# Fitting an antibody to a Sel1 repeat protein

This site poses a mixed chemical problem: its helices and loops set charged side chains among aromatic and aliphatic ones, and a binder must accommodate both. The target is a Sel1 repeat family protein from Vibrionaceae, possibly a single domain of it, and the binder is an antibody Fv.

Target sequence: MKQDFNKSAHFLEGAAKSGDAKSQFRYSALLLDGKGTPKNEAMALHYSKLAADNNYPDALYTTALMYFNGFGTEKNHDLALYYAEKAMKKGDSEASKLVKHIKSKKKKLFGLFN

Starting binder: VH: QVQLVQSGAEVKKPGASVKVSCRASGYTVEDDYTHWVRQAPGQGLEWMGWSLSLFGLTNYTQKFQGRVTLTTDTSINTAYMELSRLRPDDTAVYYCAREVDTPNNQSYLEPWGQGTLVTVSS VL: QSVLTQPPSASGSPGQSVTISCTGTSNDVEEYNSVSWYQHHPGKAPKLMIYEDSKRASGVPDRFSGSKSGNTASLTVSGLQAEDEADYYCNSFLGGGRSVFGGGTKLTVL

The two are predicted to dock like this:
């Protein structure tokens, strides 16, 4: 029952569509891994972003990583930085590391291409 | 100045494992994606996966899930690819390559390692 | 599974031009995904020639040019020289930073 991803995905999909931010984040994780639902990175990003924008804190860093790596979207370091900085302000130490990394890469890219 | 140098050729039997090293110089290997690409005899380039060790992330094609392990030793600035349960059709030249980001959020691979021939035969 | 389709071979005489195509489906090569081109001589590492559809990598002669229209990218090699004889691969990045290569084109200089 704890590991019945098919039943979990079914119930989470309903709650996620109803706007529940925690369910949106949990459903996004199942979509990303293809657990109990076909793998779908675009929909995973969609729901992770919705949860992040609805102030669910765990979704902020995850959404930043998805933009940084291009999961479900083209890579976008500006959006990754936006969500990572919001997570960092809420005390997420992994987000702080990502913020530093993105800023360092932008500084290096400016030097190489300008 | 930025360079990737790979370990030497290997001869393996079916069922064994191989671990190929890729030593970076001129940059910190953990900060960038390291890609692995192979070319079997008479075939084209086949992408296997990447690692981004600063964040503990990897991504593989489904073909190699469960058989490939990508690791990094930051103390010697070296990335590794280990392929297990080798088959004769894993005979190929294996390349590592660094992903470079552009200001337009696009990517390309430069530099490449010189390649490592892995021969799998009985 | 994304596929980038290249002709298996191309040829031209010294001094002429040759164009190598790389075609994906609209689902595999989106209009904003860039294409790179790699030259591969046997026994050597692949070499970046073109990135972002049309930009030459450092040290690449201007007789190599790239373009993209719709879901088809093209590499044009003008003023063919013997050293241009190699395999050429197009490449693009998909979601999740996954990379895909075309099947390769063997360019022969006659």
């Amino acid at each position: 029952m704890k590991q019945d991803f098919n039943k979990s995905a079914h119930f989470l999909e309903g709650a996620a569509k109803s706007g529940d931010a925690k369910s949106q984040f949990r459903y996004s994780a199942l979509l990303l891994d293809g657990k109990g639902t076909p793998k779908n990175e675009a929909m995973a990003l969609h729901y992770s972003k919705l949860a992040a924008d609805n102030n669910y804190p765990d979704a902020l860093y995850t959404t930043a990583l998805m933009y940084f790596n291009g999961f479900g979207t083209e890579k976008n370091h500006d959006l990754a930085l936006y969500y990572a900085e919001k997570a960092m302000k809420k005390g997420d130490s992994e987000a702080s590391k990502l913020v530093k990394h993105i800023k360092s890469k932008k500084k290096k890219l400016f030097g190489l291409f300008n | 100045q930025v360079q990737l140098v790979q370990s030497g050729a290997e001869v393996k039997k079916p069922g064994a494992s191989v671990k190929v090293s890729c030593r970076a110089s001129g940059y910190t290997v953990e900060d960038d994606y390291t890609h692995w690409v192979r070319q079997a005899p008479g075939q084209g380039l086949e992408w296997m996966g990447w690692s981004l060790s600063l964040f503990g992330l990897t991504n593989y094609t489904q073909k190699f899930q469960g058989r490939v392990t990508l690791t990094t030793d930051t103390s010697i600035n070296t990335a590794y690819m280990e392929l297990s349960r080798l088959r004769p059709d894993d005979t190929a030249v294996y390349y590592c390559a660094r992903e470079v980001d552009t200001p337009n959020n696009q990517s390309y691979l430069e530099p490449w390692g010189q390649g490592t021939l892995v021969t799998v035969s009985s | 599974q994304s596929v980038l389709t290249q002709p298996p071979s191309a040829s031209g005489s010294p001094g002429q031009s040759v164009t190598i195509s790389c075609t994906g489906t609209s689902n595999d090569v989106e209009e904003y995904n860039s294409v790179s081109w790699y030259q591969h001589h046997p026994g050597k590492a692949p070499k970046l020639m073109i990135y972002e559809d049309s930009k030459r990598a450092s040290g690449v002669p201007d007789r190599f040019s790239g373009s993209k229209s719709g879901n088809t990218a093209s590499l044009t090699v003008s003023g063919l020289q013997a050293e241009d004889e190699a395999d050429y691969y197009c490449n693009s990045f998909l979601g999740g930073g996954r990379s895909v290569f075309g099947g390769g084109t063997k360019l022969t200089v006659l």

All structures and effects here come from comparing computed models, not from measurement. Residues marked heavy or light are the binder's, numbered sequentially along each chain; all others are the target's. Each step mutates the reference, the best design so far.

## Step 1

How would binding shift with heavy Y33H and light N33S?

Result: It is predicted to strengthen greatly, and both mutations enter the reference. In CDR-H1, heavy H33 keeps the tyrosine's hydrogen bond to N69 but gives up packing against K75. Light S33 grazes E74, where asparagine had no stable contact. Heavy W50 now packs against N69, while heavy S107 and the light G96 backbone hydrogen-bond to K75 and E41, respectively. Smaller side chains may let the loops settle closer, though neither mutation can be credited alone.

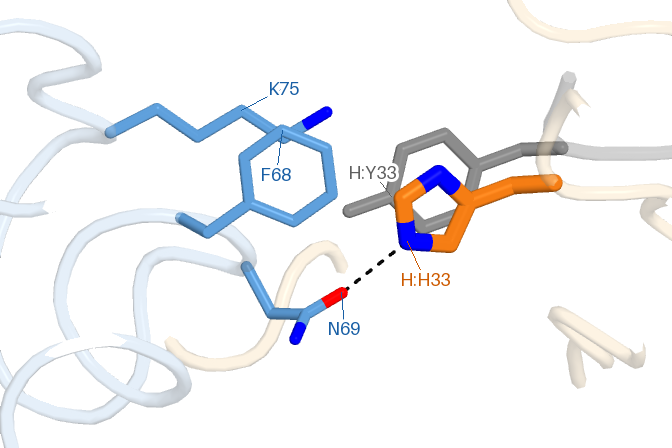
Heavy Y33H beside F68, N69 and K75, with the old side chain gray, the new one orange and target residues blue. In every panel, a dashed line is a polar contact in that particular model; the text goes by what most predictions agree on, which may be fewer bonds.

## Step 2

If CDR-L3 carried light G97S and R98A, would binding get stronger?

Result: Yes, predicted binding improves, and both are kept. Light S97 hydrogen-bonds to E41, packs against G70 and F71, and shifts the glycine's backbone bond from N69 to G70. Light G96 loses its bonds to E41 and G70. Light R98A removes a salt bridge to E41, but also a positive charge near K39. Together, the pair may satisfy E41 without that repulsion.

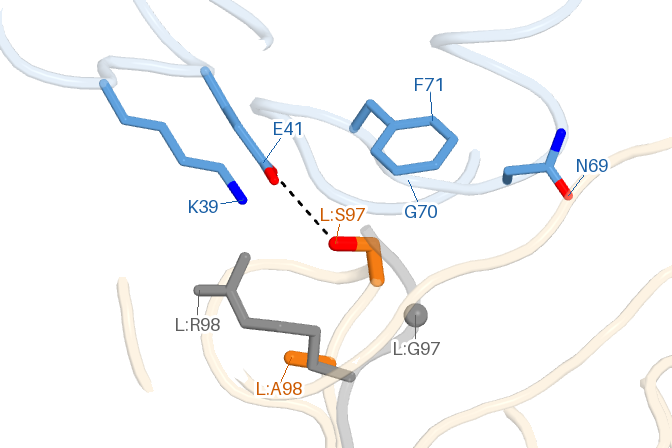
Light G97S and R98A with K39, E41, N69, G70 and F71.

## Step 3

Should heavy F55S bind worse than the reference?

Result: Yes, far worse in the prediction. In CDR-H2, heavy F55 lies against K97, L98 and H101 on a target helix. The serine variant has no reliable modelled pose, plausibly because a small hydroxyl cannot replace that broad nonpolar surface.

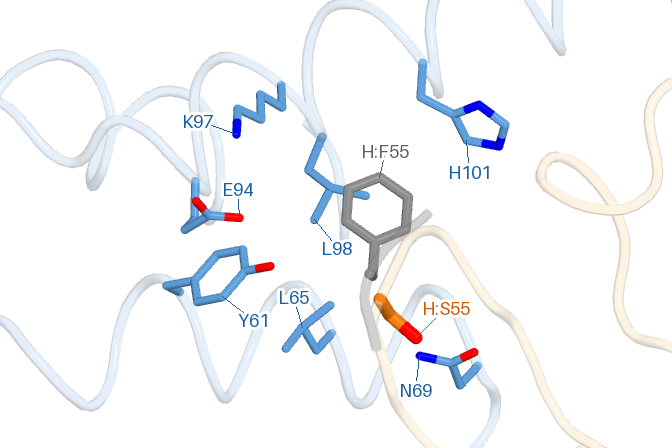
Heavy F55S near K97, L98 and H101.

## Step 4

What would heavy Y108L and light S97Q do to binding?

Result: It would likely weaken sharply. Heavy Y108, in CDR-H3, only brushes F113, whereas light S97 engages E41, G70 and F71. The variant cannot be placed with confidence. Glutamine may be too long for the serine's niche, but the leucine could also be responsible.

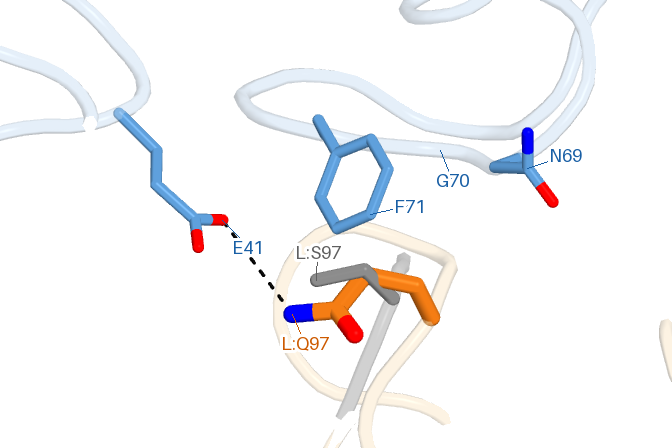
Light S97Q with E41, N69, G70 and F71.

## Step 5

Would heavy D31W and N59A make binding stronger?

Result: No, a large drop is predicted. Heavy D31 rests against H101 and bonds to it through its backbone, while heavy N59 packs against F71. With one enlarged and the other trimmed, no dependable pose emerges, and this step cannot separate their effects.

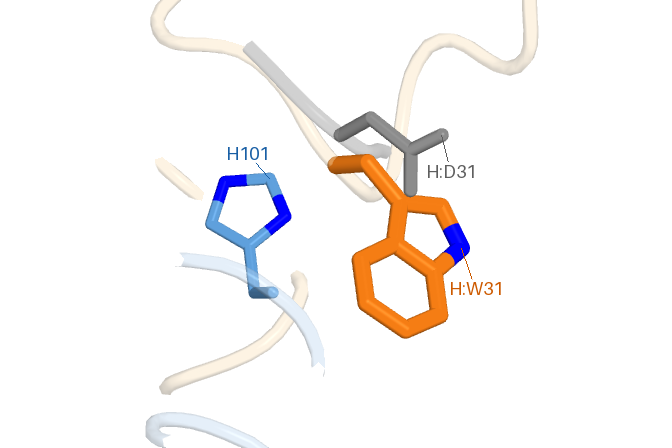
Heavy D31W beside H101.

## Step 6

Should heavy L54V and F55L fall behind the reference?

Result: Yes, predicted binding is much weaker. Heavy V54 still meets H101 but lacks the leucine's backbone bond to K97. Heavy L55 keeps L98 and reaches F68, yet leaves K97 and H101. Heavy D31 also stops packing against H101. Both replacements are hydrophobic, so shape and reach probably matter here too.

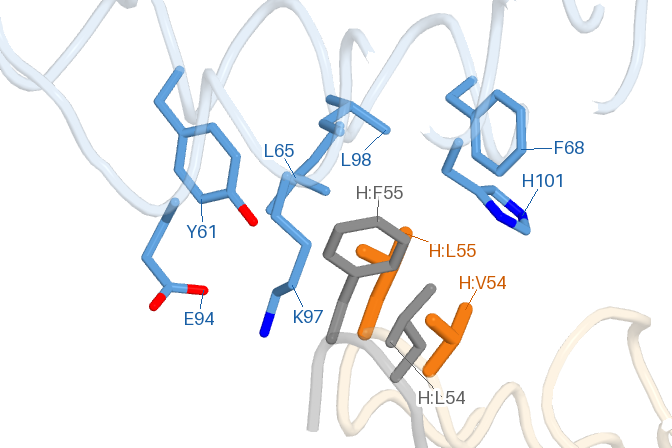
Heavy L54V and F55L among F68, K97, L98 and H101.

## Step 7

How would binding respond to heavy D31W alone?

Result: It would probably weaken greatly. Again the pose is uncertain, so this mutation is enough to unsettle the model without heavy N59A. A bulky indole may not fit where aspartate sits against H101, and losing a negative charge near target lysines may contribute.

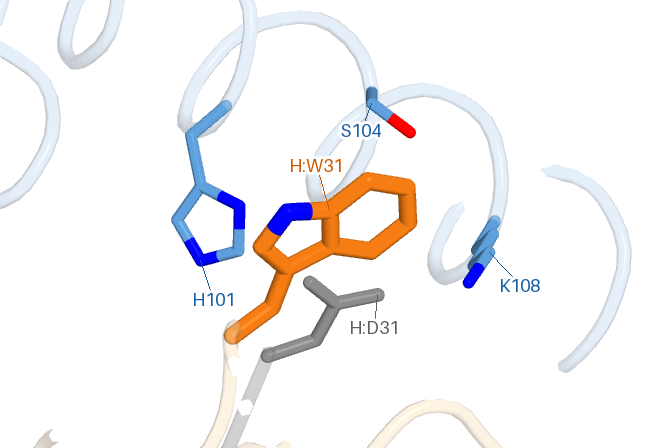
Heavy D31W laid onto the earlier design's pose, with H101, S104 and K108.

## Step 8

With light G95V and G96F, would binding strengthen?

Result: No, it is expected to weaken. Both glycines skim the target loop around G70 and T73. Light V95 packs against G72 and T73 and forms a backbone bond with T73, while light F96 reaches A42. However, light S97 stops packing against G70. The added bulk may displace CDR-L3 at a cost the new contacts do not repay.

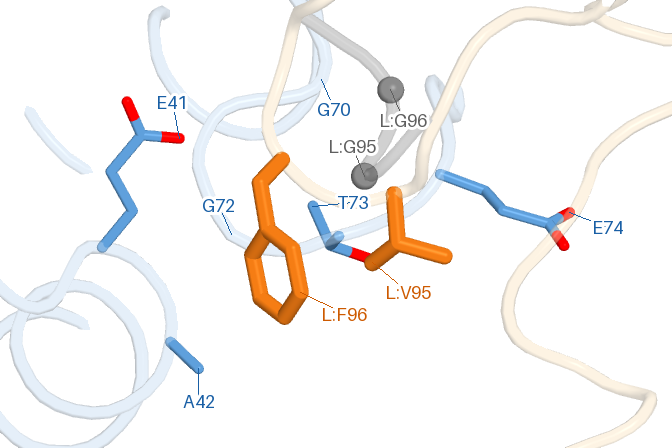
Light G95V and G96F with A42, G70, G72, T73 and E74.

## Step 9

Should light F93R bind worse than the reference?

Result: No, it is predicted to bind better and becomes the reference. The CDR-L3 phenylalanine had no lasting contact. Arginine hydrogen-bonds to the N69 backbone and packs along K75, despite their like charges. Heavy D101 gains packing against K105 and heavy Q106 bonds to E74, while heavy S107 loses its K75 bond and light S97 its G70 packing. Nearby heavy E99 and D101, both paired with K75, may offset the repulsion.

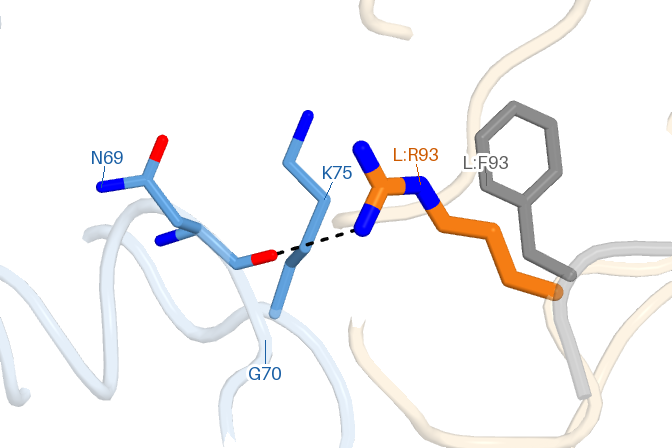
Light F93R with N69, G70 and K75.

## Step 10

How would light S33N and R93T shift binding?

Result: It would likely weaken. Neither replacement holds a target contact, so the serine's brush with E74 and the arginine's hold on N69 and K75 disappear. The heavy Q106 bond to E74 goes too, although light S97 regains G70 packing. Threonine is probably too short to stand in for arginine, but the mutations are not separated.

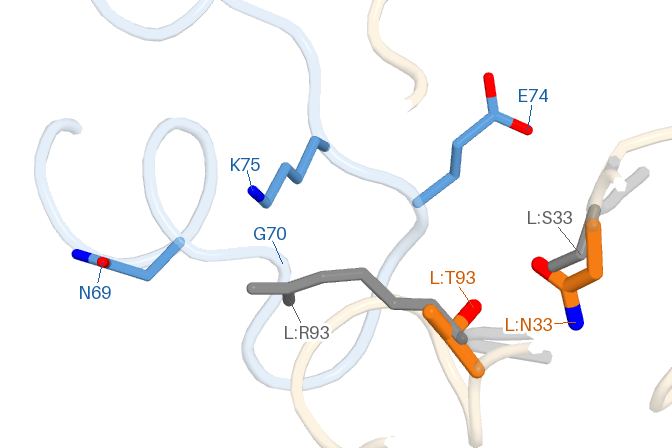
Light S33N and R93T with N69, G70, E74 and K75.

## Step 11

If the binder carried heavy L54N and light G95D, would it bind more tightly?

Result: No, modelled binding declines. Heavy N54 only grazes K97 and H101, losing the leucine's backbone bond and packing. In the reference, light G95 makes a backbone bond with E74; aspartate loses it and merely skims E41 and G72. Either loss could matter.

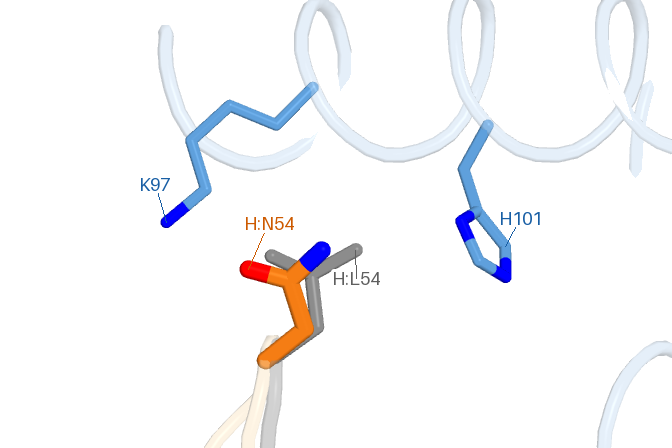
Heavy L54N beside K97 and H101.

## Step 12

Should light G95R fare worse than the reference?

Result: Yes, the prediction is worse. Arginine also loses the E74 backbone bond and makes only glancing contact with G72 and T73, though light S97 gains a backbone bond to E41. With valine, aspartate and arginine all appearing in weaker designs, this turn may need glycine's small size or flexibility.

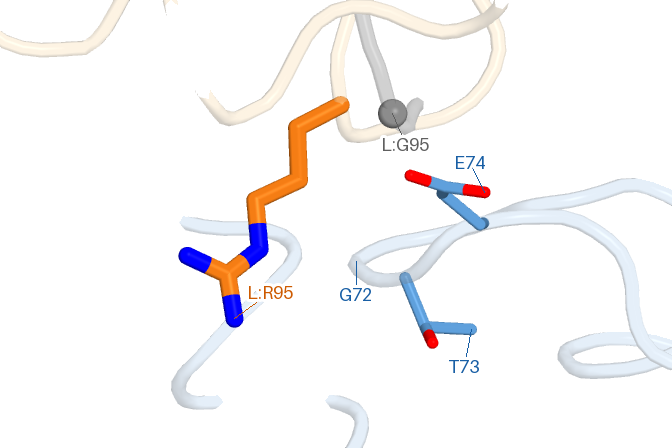
Light G95R with G72, T73 and E74.

## Step 13

How would binding change with heavy D101W and N105T?

Result: A steep fall is predicted, with no trustworthy pose. In CDR-H3, heavy D101 forms salt bridges with K75 and K105 and packs against H77. Heavy N105 lies against K75 and N76 and bonds to the H77 backbone. Removing the charge between two lysines is a plausible cause, though threonine's shorter reach may contribute.

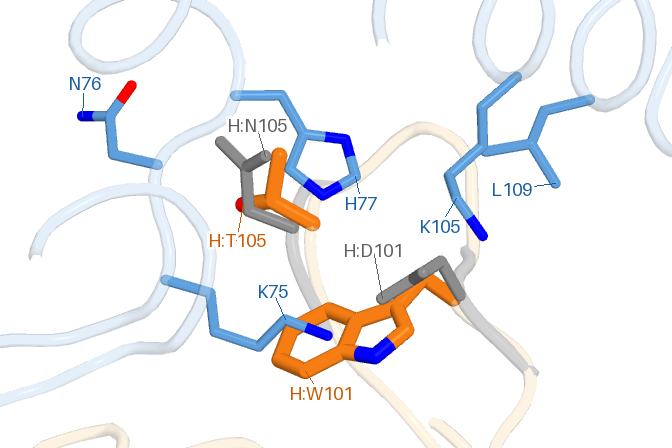
Heavy D101W and N105T laid onto the earlier design's pose, with K75, N76, H77 and K105.

## Step 14

Would heavy W50Y and light S97T strengthen binding?

Result: No, it is expected to weaken. Heavy Y50 adds a hydrogen bond to N69 but loses the tryptophan's F71 packing. Light T97 also leaves F71 and loses the serine's bonds to E41 and G70. Heavy F55 gains L65 and heavy L57 gains N69, but light R93 stops packing against K75 and light G95 loses its E74 bond. Even these conservative changes appear to loosen the grip on the target loop.

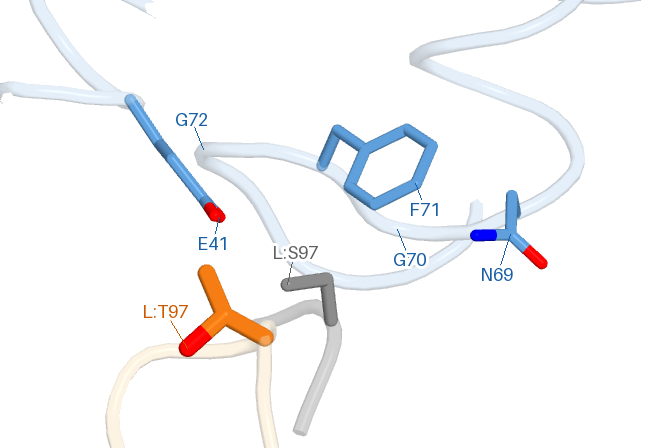
Light S97T with E41, G70 and F71.

## Step 15

Should heavy L52F and light S33L bind worse than the reference?

Result: Yes, predicted binding is weaker. Heavy F52 keeps the leucine's F68 contact and adds H101. Light L33 packs against E74, which serine only brushed, and light S97 gains a backbone bond to E41. Yet light R93 loses its K75 packing and light G95 its E74 bond, suggesting that the extra bulk disturbs CDR-L3.

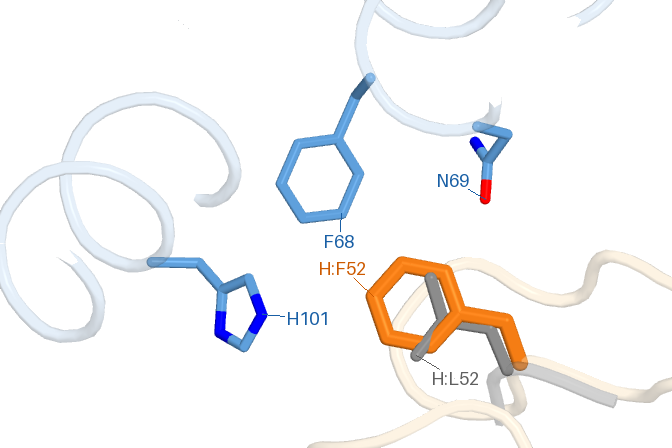
Heavy L52F with F68, N69 and H101.

## What this target wants

The best design is the one from step 9, carrying heavy Y33H and light N33S, F93R, G97S and R98A. It has a confidently modelled interface and is predicted to bind far better than the start.

Final binder: VH: QVQLVQSGAEVKKPGASVKVSCRASGYTVEDDHTHWVRQAPGQGLEWMGWSLSLFGLTNYTQKFQGRVTLTTDTSINTAYMELSRLRPDDTAVYYCAREVDTPNNQSYLEPWGQGTLVTVSS VL: QSVLTQPPSASGSPGQSVTISCTGTSNDVEEYSSVSWYQHHPGKAPKLMIYEDSKRASGVPDRFSGSKSGNTASLTVSGLQAEDEADYYCNSRLGGSASVFGGGTKLTVL

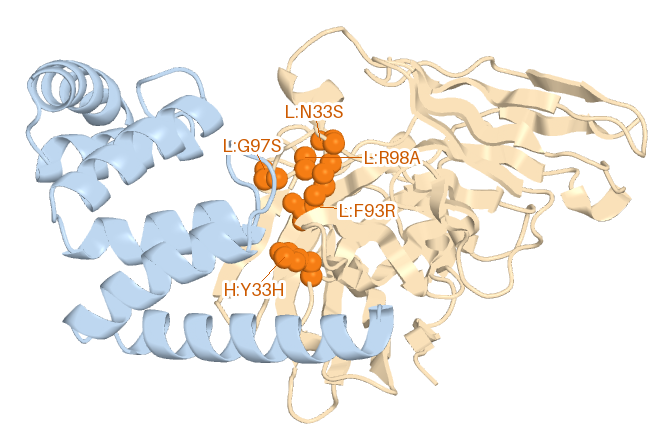
The final complex, with the target pale blue, the binder pale orange and side chains that differ from the start as orange spheres.

On the helix bearing K97, L98 and H101, the predictions favor aromatic heavy F55, with heavy L54 and compact heavy D31 alongside. The favored models pair K75 and K105 with acidic heavy D32, E99 and D101. Along the loop from N69 to E74, they favor heavy W50 against F71, hydrogen bonds from heavy H33 and light S97, a long donor in light R93, and glycine at light 95. Several of these preferences rest on paired mutations and remain tentative.

The predictions argue against shrinking heavy F55, placing tryptophan at heavy 31 or 101, and crowding light 33 or light 95 to 97. Added packing tends not to pay when it costs existing backbone hydrogen bonds.